# Editing an antibody Fv against an ArsR family regulator

The starting design is an antibody Fv that lies across the strands of a bacterial ArsR family transcriptional regulator and reaches onto the neighbouring helices. All structures and binding outcomes here are computational predictions, not measurements.

Target: MHRAQASTDVFRAIADPTRRAILDRLRAGPANAGALAANFRSSRPSISKHLQVLRKARLVIDTRVGRERVYAVDPVPLQSVAGWLEGYRAFWQASLIKLKRNLEGT

Starting design: VH: EVQLVQSGAEVKKPGASVKVSCKASGYTSTLNQHHWVRQAPGQGLEWIGGIILAFDRLIYRRKFQGRVTMTADTSTSTVYMELSSLRSEDTAVYYCARAESFESIYWGQGTLVTVSS VL: DVQVTQSPSSLSASVGDRVTITCRSSQSLLDSDGYNDLSWYLHKPGKAPQLLIYEASTRASGVPDRFSGSGSGTDFTLTISSLQPEDFATYYCMQDYSDPWTFGQGTKVEIK

The two are predicted to dock like this:
């Protein structure tokens, strides 16, 4: 298995704000590329390109429903992003404590 | 490194039922597609049906409708296929398959089901 | 149901030969997202099927470069550019354009 070679890095896939918005929409339920294109006022080829990047990162899966290819989010690969961000949580908490103390000093 | 392990070979009489299990190990996603395919002696591959948990979709090939039941136990990462009212022509090797993405499909080792009187 | 039909049903070839197998669908497999929903599998007795090509022309991970797929719509081809001893198997095309999945009848490739 070539997991690292066969998939696009999750961080690269979610760097684009449109791809993050697509994932957010798919959290509410599955959709085909046409429905996503209408939702984001984008062309169908543009949305299909984004979906290809998300598929390679394993952030979406697809299946046949009737005559349409329908996409759903798979949030499992996002656990690597969450884990990476967790390393920064203590830093952000410390910075917020300092800001809180400064604001309360008045 | 997903591995699919199927239950062992079965010998059944006509009219009986068989339940074949397929357990996945390694990385597991609840959104995966699970399919069953069989090959009768001297015949080609035949799709039986599939279950896709993410879409609440359960699809059986029409010729098996009413005789096949597919279920999943997500707590054990195991899917099942039960085929009832067995006939001699149901003698085949039954394969489970798990599609994780459009380029990644994993197959079980196969389960021989023999239906004889 | 969408039917797919392979040709030939069997062939004999020598190591190093170029082998071509065709698959014809009863209707177009080009979906609304621009994919041709046609796959090729290799199957050896006593082993699980192995995906070779998906979406008509894309090699699955770990599949040697000698395997290539082409075609669109209703007509598809699997080519093995230089047959190897391990390529003795039965090859199947399969469509997942619509339910149910349907397989071709298979092409048995025998090494001379």
């Amino acid at each position: 298995m070539h997991r690292a070679q066969a998939s696009t890095d999750v961080f690269r896939a979610i760097a684009d704000p449109t791809r993050r918005a697509i994932l957010d929409r798919l959290r509410a339920g599955p959709a085909n590329a046409g429905a996503l294109a209408a939702n984001f006022r984008s062309s169908r080829p543009s949305i299909s390109k984004h979906l290809q990047v998300l598929r390679k990162a394993r952030l979406v899966i697809d299946t046949r429903v009737g005559r349409e290819r329908v996409y759903a989010v798979d949030p499992v690969p996002l656990q690597s992003v969450a884990g990476w961000l967790e390393g920064y949580r203590a830093f952000w908490q410390a910075s917020l404590i300092k800001l809180k103390r400064n604001l309360e000093g008045t | 490194e997903v591995q699919l392990v199927q239950s062992g070979a079965e010998v059944k009489k006509p009219g009986a039922s068989v339940k074949v299990s397929c357990k996945a190990s390694g990385y597991t996603s609840t959104l995966n597609q699970h399919h069953w395919v069989r090959q009768a002696p001297g015949q080609g591959l035949e799709w039986i049906g599939g279950i896709i948990l993410a879409f609440d979709r359960l699809i059986y090939r029409r010729k098996f409708q009413g005789r096949v039941t597919m279920t999943a136990d997500t707590s054990t990462s195991t899917v099942y296929m039960e085929l009832s009212s067995l006939r001699s022509e149901d003698t085949a090797v039954y394969y489970c398959a798990r599609a994780e993405s459009f380029e990644s499909i994993y197959w079980g080792q196969g389960t021989l089901v023999t239906v004889s009187s | 149901d969408v039917q797919v039909t392979q040709s030939p049903s069997s062939l004999s070839a020598s190591v190093g030969d170029r082998v071509t197998i065709t698959c014809r669908s009863s209707q177009s497999l080009l979906d609304s997202d621009g994919y041709n929903d046609l796959s090729w599998y290799l199957h050896k007795p006593g082993k699980a099927p192995q995906l070779l090509i998906y979406e008509a022309s894309t090699r699955a991970s770990g599949v040697p470069d000698r395997f290539s797929g082409s075609g669109s719509g209703t007509d598809f081809t699997l080519t093995i550019s230089s047959l190897q001893p391990e390529d003795f198997a039965t090859y199947y095309c399969m469509q997942d354009y619509s339910d149910p999945w349907t397989f071709g009848q298979g092409t048995k490739v025998e090494i001379k």

Numbering is sequential along each chain. Antibody residues are marked heavy or light, and all others belong to the target.

The light chain meets a basic patch: light Asp31 and Asp37 pair with the target's Arg64 and Arg69, light Asp33 with Arg44, and light Glu55 with Arg55 and Arg69. The heavy chain covers less polar ground, where heavy Phe55 rests against Pro30, Val70 and their neighbours.

## Heavy F55L/Y106W and light D31Y

Heavy Phe55 covers Pro30, Thr63 and Val70 through Ala72, heavy Tyr106 has no stable contact, and light Asp31 bridges Arg64 and Arg69. Honestly, this mutant looks like a large step backward in the prediction. It cannot be placed reliably on the target. Losing a carboxylate and an aromatic ring could both matter, but the edits cannot be separated.

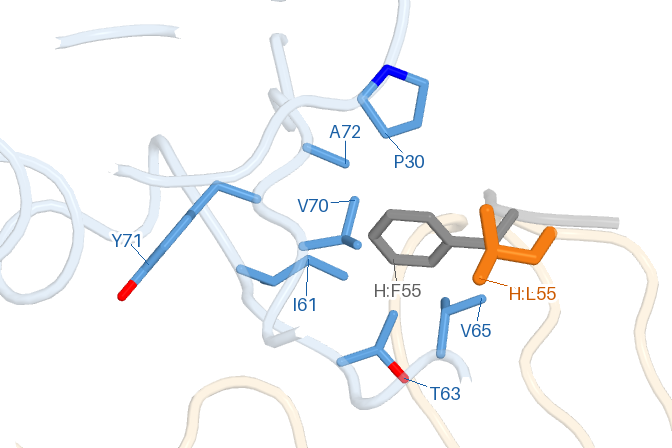
Heavy F55L near Pro30, Thr63 and Val70, with the old side chain gray, the new one orange and target residues blue. In every panel, a dashed line is a polar contact in that particular model; the description keeps to bonds found in a majority of the models.

## Light D33S

Light Asp33 pairs with Arg44, hydrogen-bonds to Tyr71 and lies against Arg69. Placed in the starting design, D33S shifts predicted binding unfavorably. The pose becomes uncertain, probably because a short, neutral serine cannot replace the salt bridge.

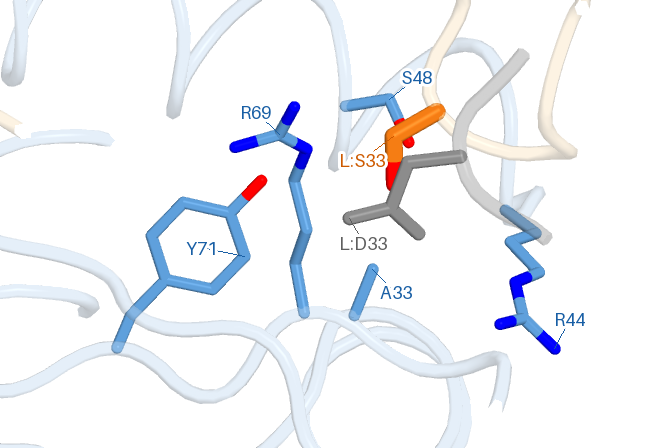
Light D33S beside Arg44, Arg69 and Tyr71.

## Heavy R57V

Heavy Arg57, in CDR-H2, lies along Val65 and hydrogen-bonds to the Arg64 backbone. When R57V is modelled, the complex is destabilized. No dependable pose emerges, but valine lacks both the reach and the side-chain donor for that bond, which may explain the loss.

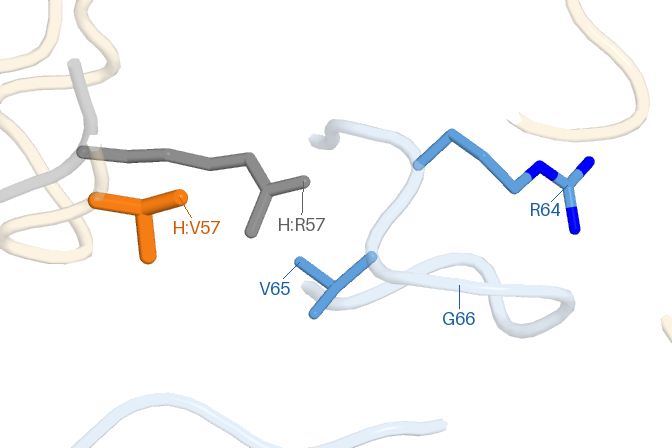
Heavy R57V beside Arg64, Val65 and Gly66.

## Heavy E100Q/F102M

In CDR-H3, heavy Glu100 grazes Ile61 and heavy Phe102 leans on Arg55. The predicted verdict is an improved binder, and both edits are carried forward. Heavy Gln100 settles against Ile61, heavy Met102 has no consistent partner in this model, and heavy Glu103 gains a salt bridge to Arg55. The benefit may come from the loop resettling as a whole.

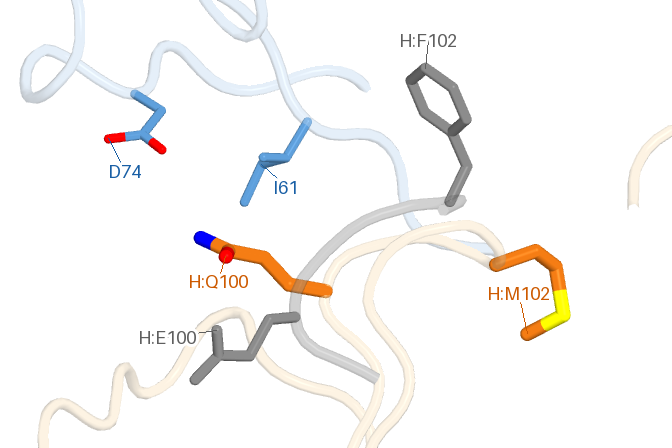
Heavy E100Q/F102M near Ile61 and Asp74, with the old binder laid onto the new pose.

## Heavy Q100I/S101H

Heavy Gln100 now sits against Ile61, while heavy Ser101 only brushes Asp62. This variant is predicted to perform worse than the best design so far. Heavy His101 hydrogen-bonds to Asp74 and the backbones of Arg58 and Val60, but heavy Ile100 makes little contact and heavy Glu103 loses Arg55. The new bonds apparently do not repay those losses.

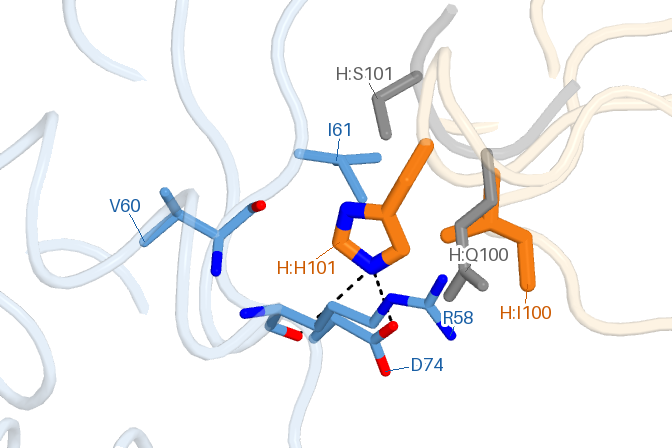
Heavy Q100I/S101H near Arg58, Val60, Ile61 and Asp74, with the old binder laid onto the new pose.

## Light S32Q/S98D

Light Ser32 hydrogen-bonds to Arg44, and light Ser98 has no regular partner. In the model this looks like an improvement, and both edits stay. Light Gln32 keeps the bond and adds packing against Arg44. Light Asp98 forms a salt bridge with Arg67, which light Tyr97 now also touches. Recruiting another arginine plausibly helps, though either edit could be responsible.

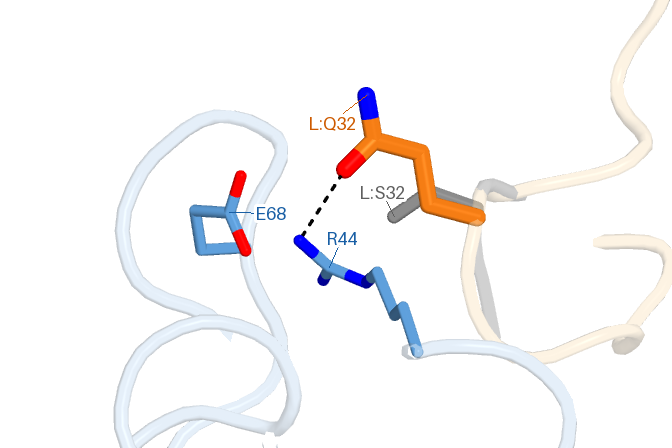
Light S32Q beside Arg44 and Glu68.

## Heavy I52V and light D33N

Heavy Ile52 skims Arg64 and Val65, while light Asp33 holds Arg44 within a network including Ser48 and Tyr71. Placed in the best design so far, these edits sharply weaken predicted binding. Light Asn33 hydrogen-bonds to Arg44 and Tyr71 but forms no salt bridge, and light Gln32 loses its bond to Arg44. Heavy Val52 just reaches Thr63. Given D33S, the missing charge is the likelier cause.

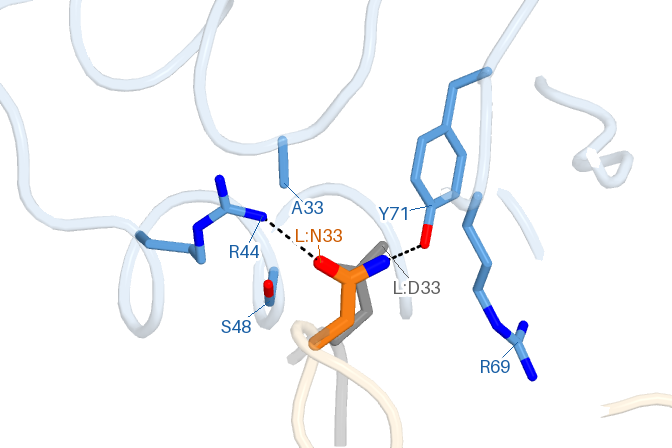
Light D33N among Arg44, Ser48, Arg69 and Tyr71.

## Light W101Y

Light Trp101, in CDR-L3, makes no persistent contact. When W101Y is modelled, the stability of the complex is essentially unaffected, and the edit is not kept. Light Tyr101 only skirts Arg64 through Gly66, and packing gains and losses elsewhere seem to cancel.

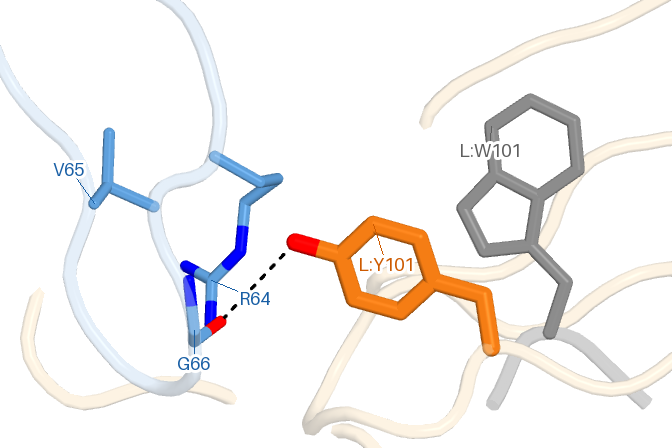
Light W101Y near Arg64, Val65 and Gly66.

## Heavy L31F/F55S

Heavy Leu31 nestles against Ile61, Thr63 and Ala72, and heavy Phe55 now covers Val65 and Val70. The computed verdict is an impaired binder. Heavy Phe31 keeps the packing, but its backbone and heavy Gln33 both lose hydrogen bonds to Thr63, and heavy Ser55 falls out of contact. Lost hydrophobic cover, a disturbed fit at Thr63, or both may be responsible.

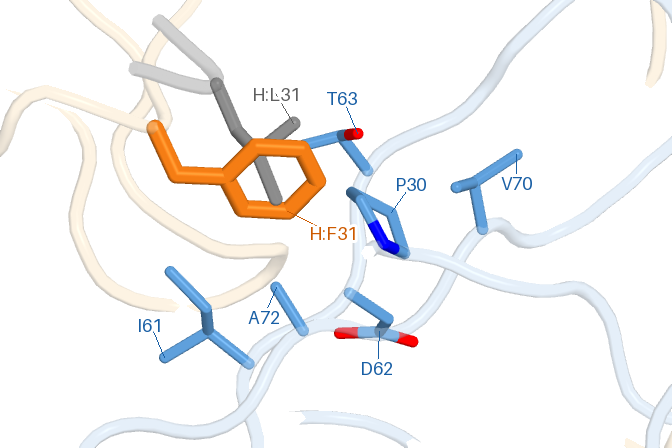
Heavy L31F against Ile61, Thr63 and Ala72.

## Light D99E

Light Asp99 scarcely reaches Gly66. The D99E variant is predicted to outperform the best design so far, and replaces it. Light Glu99 lies against Gly66 and hydrogen-bonds to its backbone, so the extra methylene seems to supply the missing reach. Heavy Leu31 also broadens its packing, although heavy Gln100 leaves Ile61.

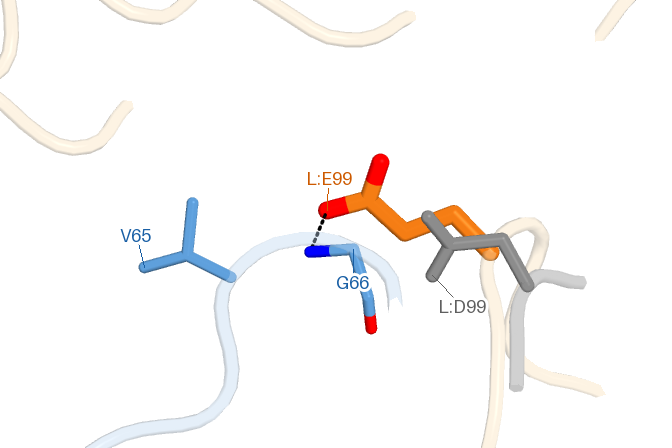
Light D99E beside Val65 and Gly66.

## Light D96H/E99D

Light Asp96 rests against Arg64 and bonds to it through its own backbone, while light Glu99 holds Gly66. Frankly, the modelled mutant looks like a big step backward. Light His96 retains the backbone bond without the packing, and light Asp99 again falls short. Undoing the previous gain probably explains part of this, and removing an acid beside Arg64 may add to it.

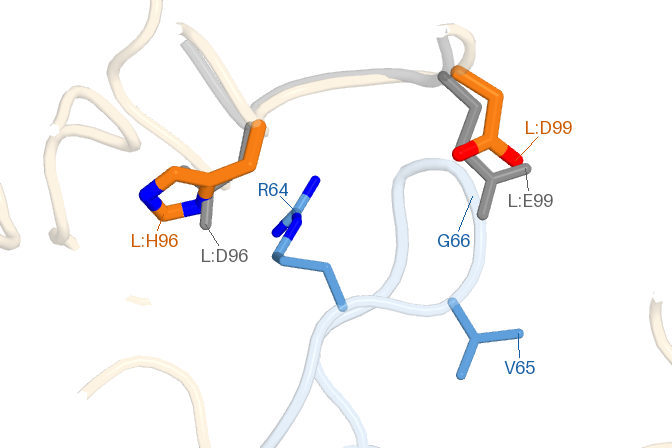
Light D96H/E99D along Arg64, Val65 and Gly66.

## Heavy S29N/L58T/A99I

Heavy Ser29 grazes Ile61, and neither heavy Leu58 nor heavy Ala99 steadily engages the target. Added to the best design so far, the edits shift predicted binding favorably, and all are kept. Heavy Asn29 fits against Ile61, heavy Ile99 brushes Thr63, and heavy Leu31 gains Val70, while heavy Thr58 remains uninvolved. A snugger fit on the strands is plausible, but no single edit can take the credit.

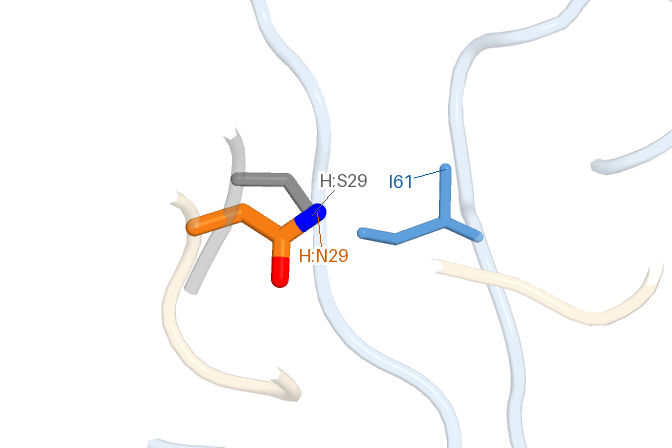
Heavy S29N beside Ile61.

## Heavy L31H and light Y97S/D98E

Heavy Leu31 now spans Pro30, Ile61 through Thr63, Val70 and Ala72. Light Tyr97 leans on Arg67, and light Asp98 pairs with it. Modelling these edits destabilizes the complex. Light Glu98 preserves the salt bridge, but heavy His31 loses Asp62, Thr63 and Val70, and light Ser97 loses Arg67. Reduced packing is the likely cost.

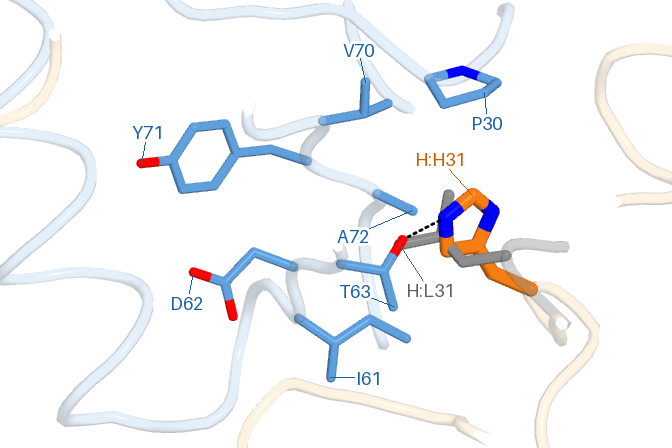
Heavy L31H among Pro30, Ile61, Thr63, Val70 and Ala72.

## Light D33G/D98I/E99A

Light Asp33 pairs with Arg44, light Asp98 pairs with Arg67, and light Glu99 bonds to the Gly66 backbone. The predicted verdict is a severely impaired binder. The pose is too uncertain to read, but stripping these acids presumably removes anchors from both CDR-L1 and CDR-L3.

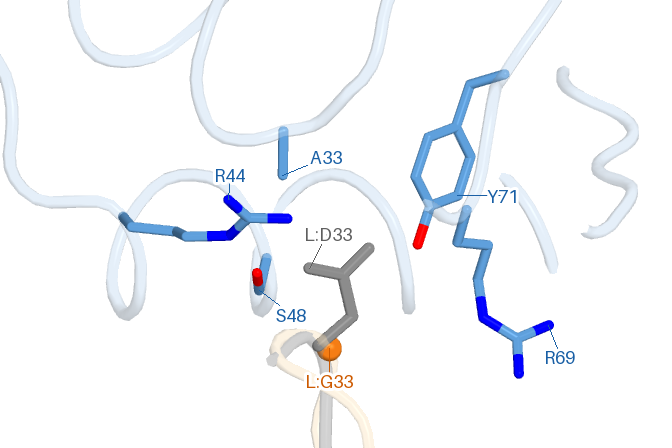
Light D33G near Arg44, Ser48 and Tyr71, with the variant laid onto the earlier design's pose.

## Light Y35V/Y97R

Light Tyr35 hydrogen-bonds to Arg55 and touches Arg69, while light Tyr97 lies against Arg67. In the model, this variant does worse than the best design so far. Light Val35 keeps only Arg69. Light Arg97 gains a bond to the Arg67 backbone but brings positive charge close to Arg64 and Arg67. Repulsion and the loss of Arg55 could both contribute.

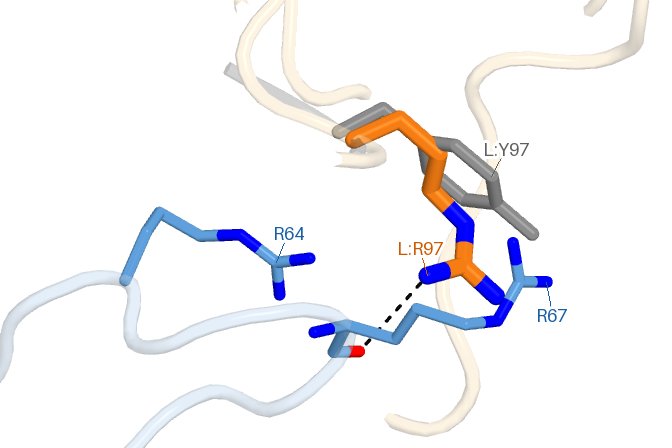
Light Y97R beside Arg64 and Arg67.

## Light D31S/E55M/D96E

Light Asp31 bridges Arg64 and Arg69, light Glu55 bridges Arg55 and Arg69 while sitting near Asp62, and light Asp96 rests on Arg64. This mutant looks like a step backward in predicted binding. Light Ser31 offers only a hydrogen bond to Arg69, light Met55 only packing against Arg55, and light Glu96 only its backbone bond. The lost salt bridges seem to outweigh both the relief near Asp62 and a new pairing of light Asp33 with Arg69.

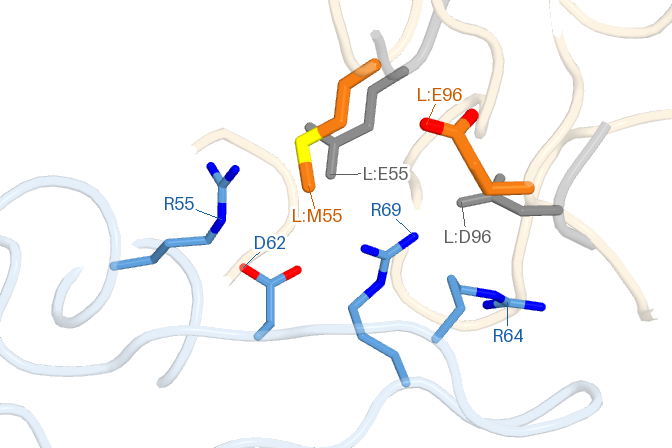
Light E55M/D96E among Arg55, Asp62, Arg64 and Arg69.

## Heavy N29L/T30Y and light Q32E

Heavy Asn29 contacts Ile61, heavy Thr30 skims Pro30 and Ala72, and light Gln32 hydrogen-bonds to Arg44. In the best design so far, these edits shift computed binding unfavorably. Heavy Leu29 keeps Ile61, heavy Tyr30 meets Ala72, and light Glu32 gains a salt bridge to Arg44. However, heavy Leu31 slips off Ile61 and light Asp33 loses its packing against Tyr71. The contacts do not clearly explain the net loss.

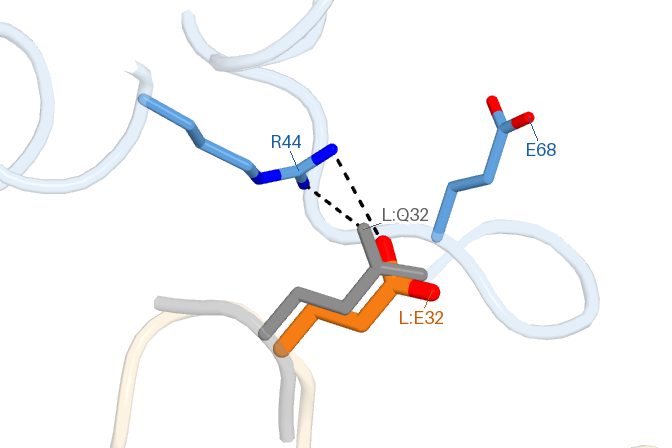
Light Q32E beside Arg44 and Glu68.

## The final design

The best design overall carries heavy S29N/L58T/A99I/E100Q/F102M and light S32Q/S98D/D99E. It is predicted to bind far better than the start, with a confidently modelled interface.

Final design: VH: EVQLVQSGAEVKKPGASVKVSCKASGYTNTLNQHHWVRQAPGQGLEWIGGIILAFDRTIYRRKFQGRVTMTADTSTSTVYMELSSLRSEDTAVYYCARIQSMESIYWGQGTLVTVSS VL: DVQVTQSPSSLSASVGDRVTITCRSSQSLLDQDGYNDLSWYLHKPGKAPQLLIYEASTRASGVPDRFSGSGSGTDFTLTISSLQPEDFATYYCMQDYDEPWTFGQGTKVEIK

In this complex heavy Met102 pairs backbone to backbone with Asp62 and lies against Thr63, Arg64 and Arg69, while heavy Glu103 forms its salt bridge with Arg58.

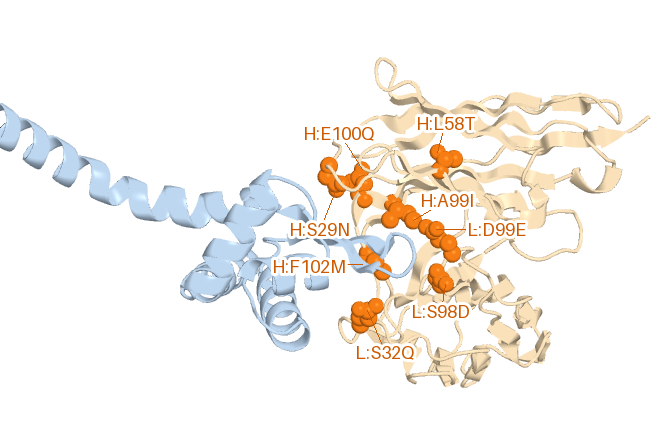
The whole final complex, with the target pale blue, the binder pale orange and side chains that differ from the start as orange spheres.

## What this target wants from a binder

The predictions favor an acidic light chain facing the target's arginines. The clearest case is light Asp33 at Arg44, since every variant lacking it fares worse. Light Asp31, light Asp37 and light Glu55 between them hold Arg55, Arg64 and Arg69. In CDR-L3, the favored arrangement has light Asp96 against Arg64, an acid at light 98 for Arg67, and glutamate at light 99 to reach the Gly66 backbone. Tyrosines at light 35 and 97 give the arginines a surface to lie on.

On the heavy chain, the models favor hydrophobic cover for Pro30, Ile61, Val70 and Ala72, supplied by heavy Leu31 and heavy Phe55. They also prefer arginine to valine at heavy 57, beside Val65.

They argue against neutralizing the paired acids, placing positive charge near Arg64 and Arg67, or making the hydrophobic contacts polar, although much of that evidence comes from combined edits. An added hydrogen bond or salt bridge need not improve predicted binding when established contacts are lost along the way.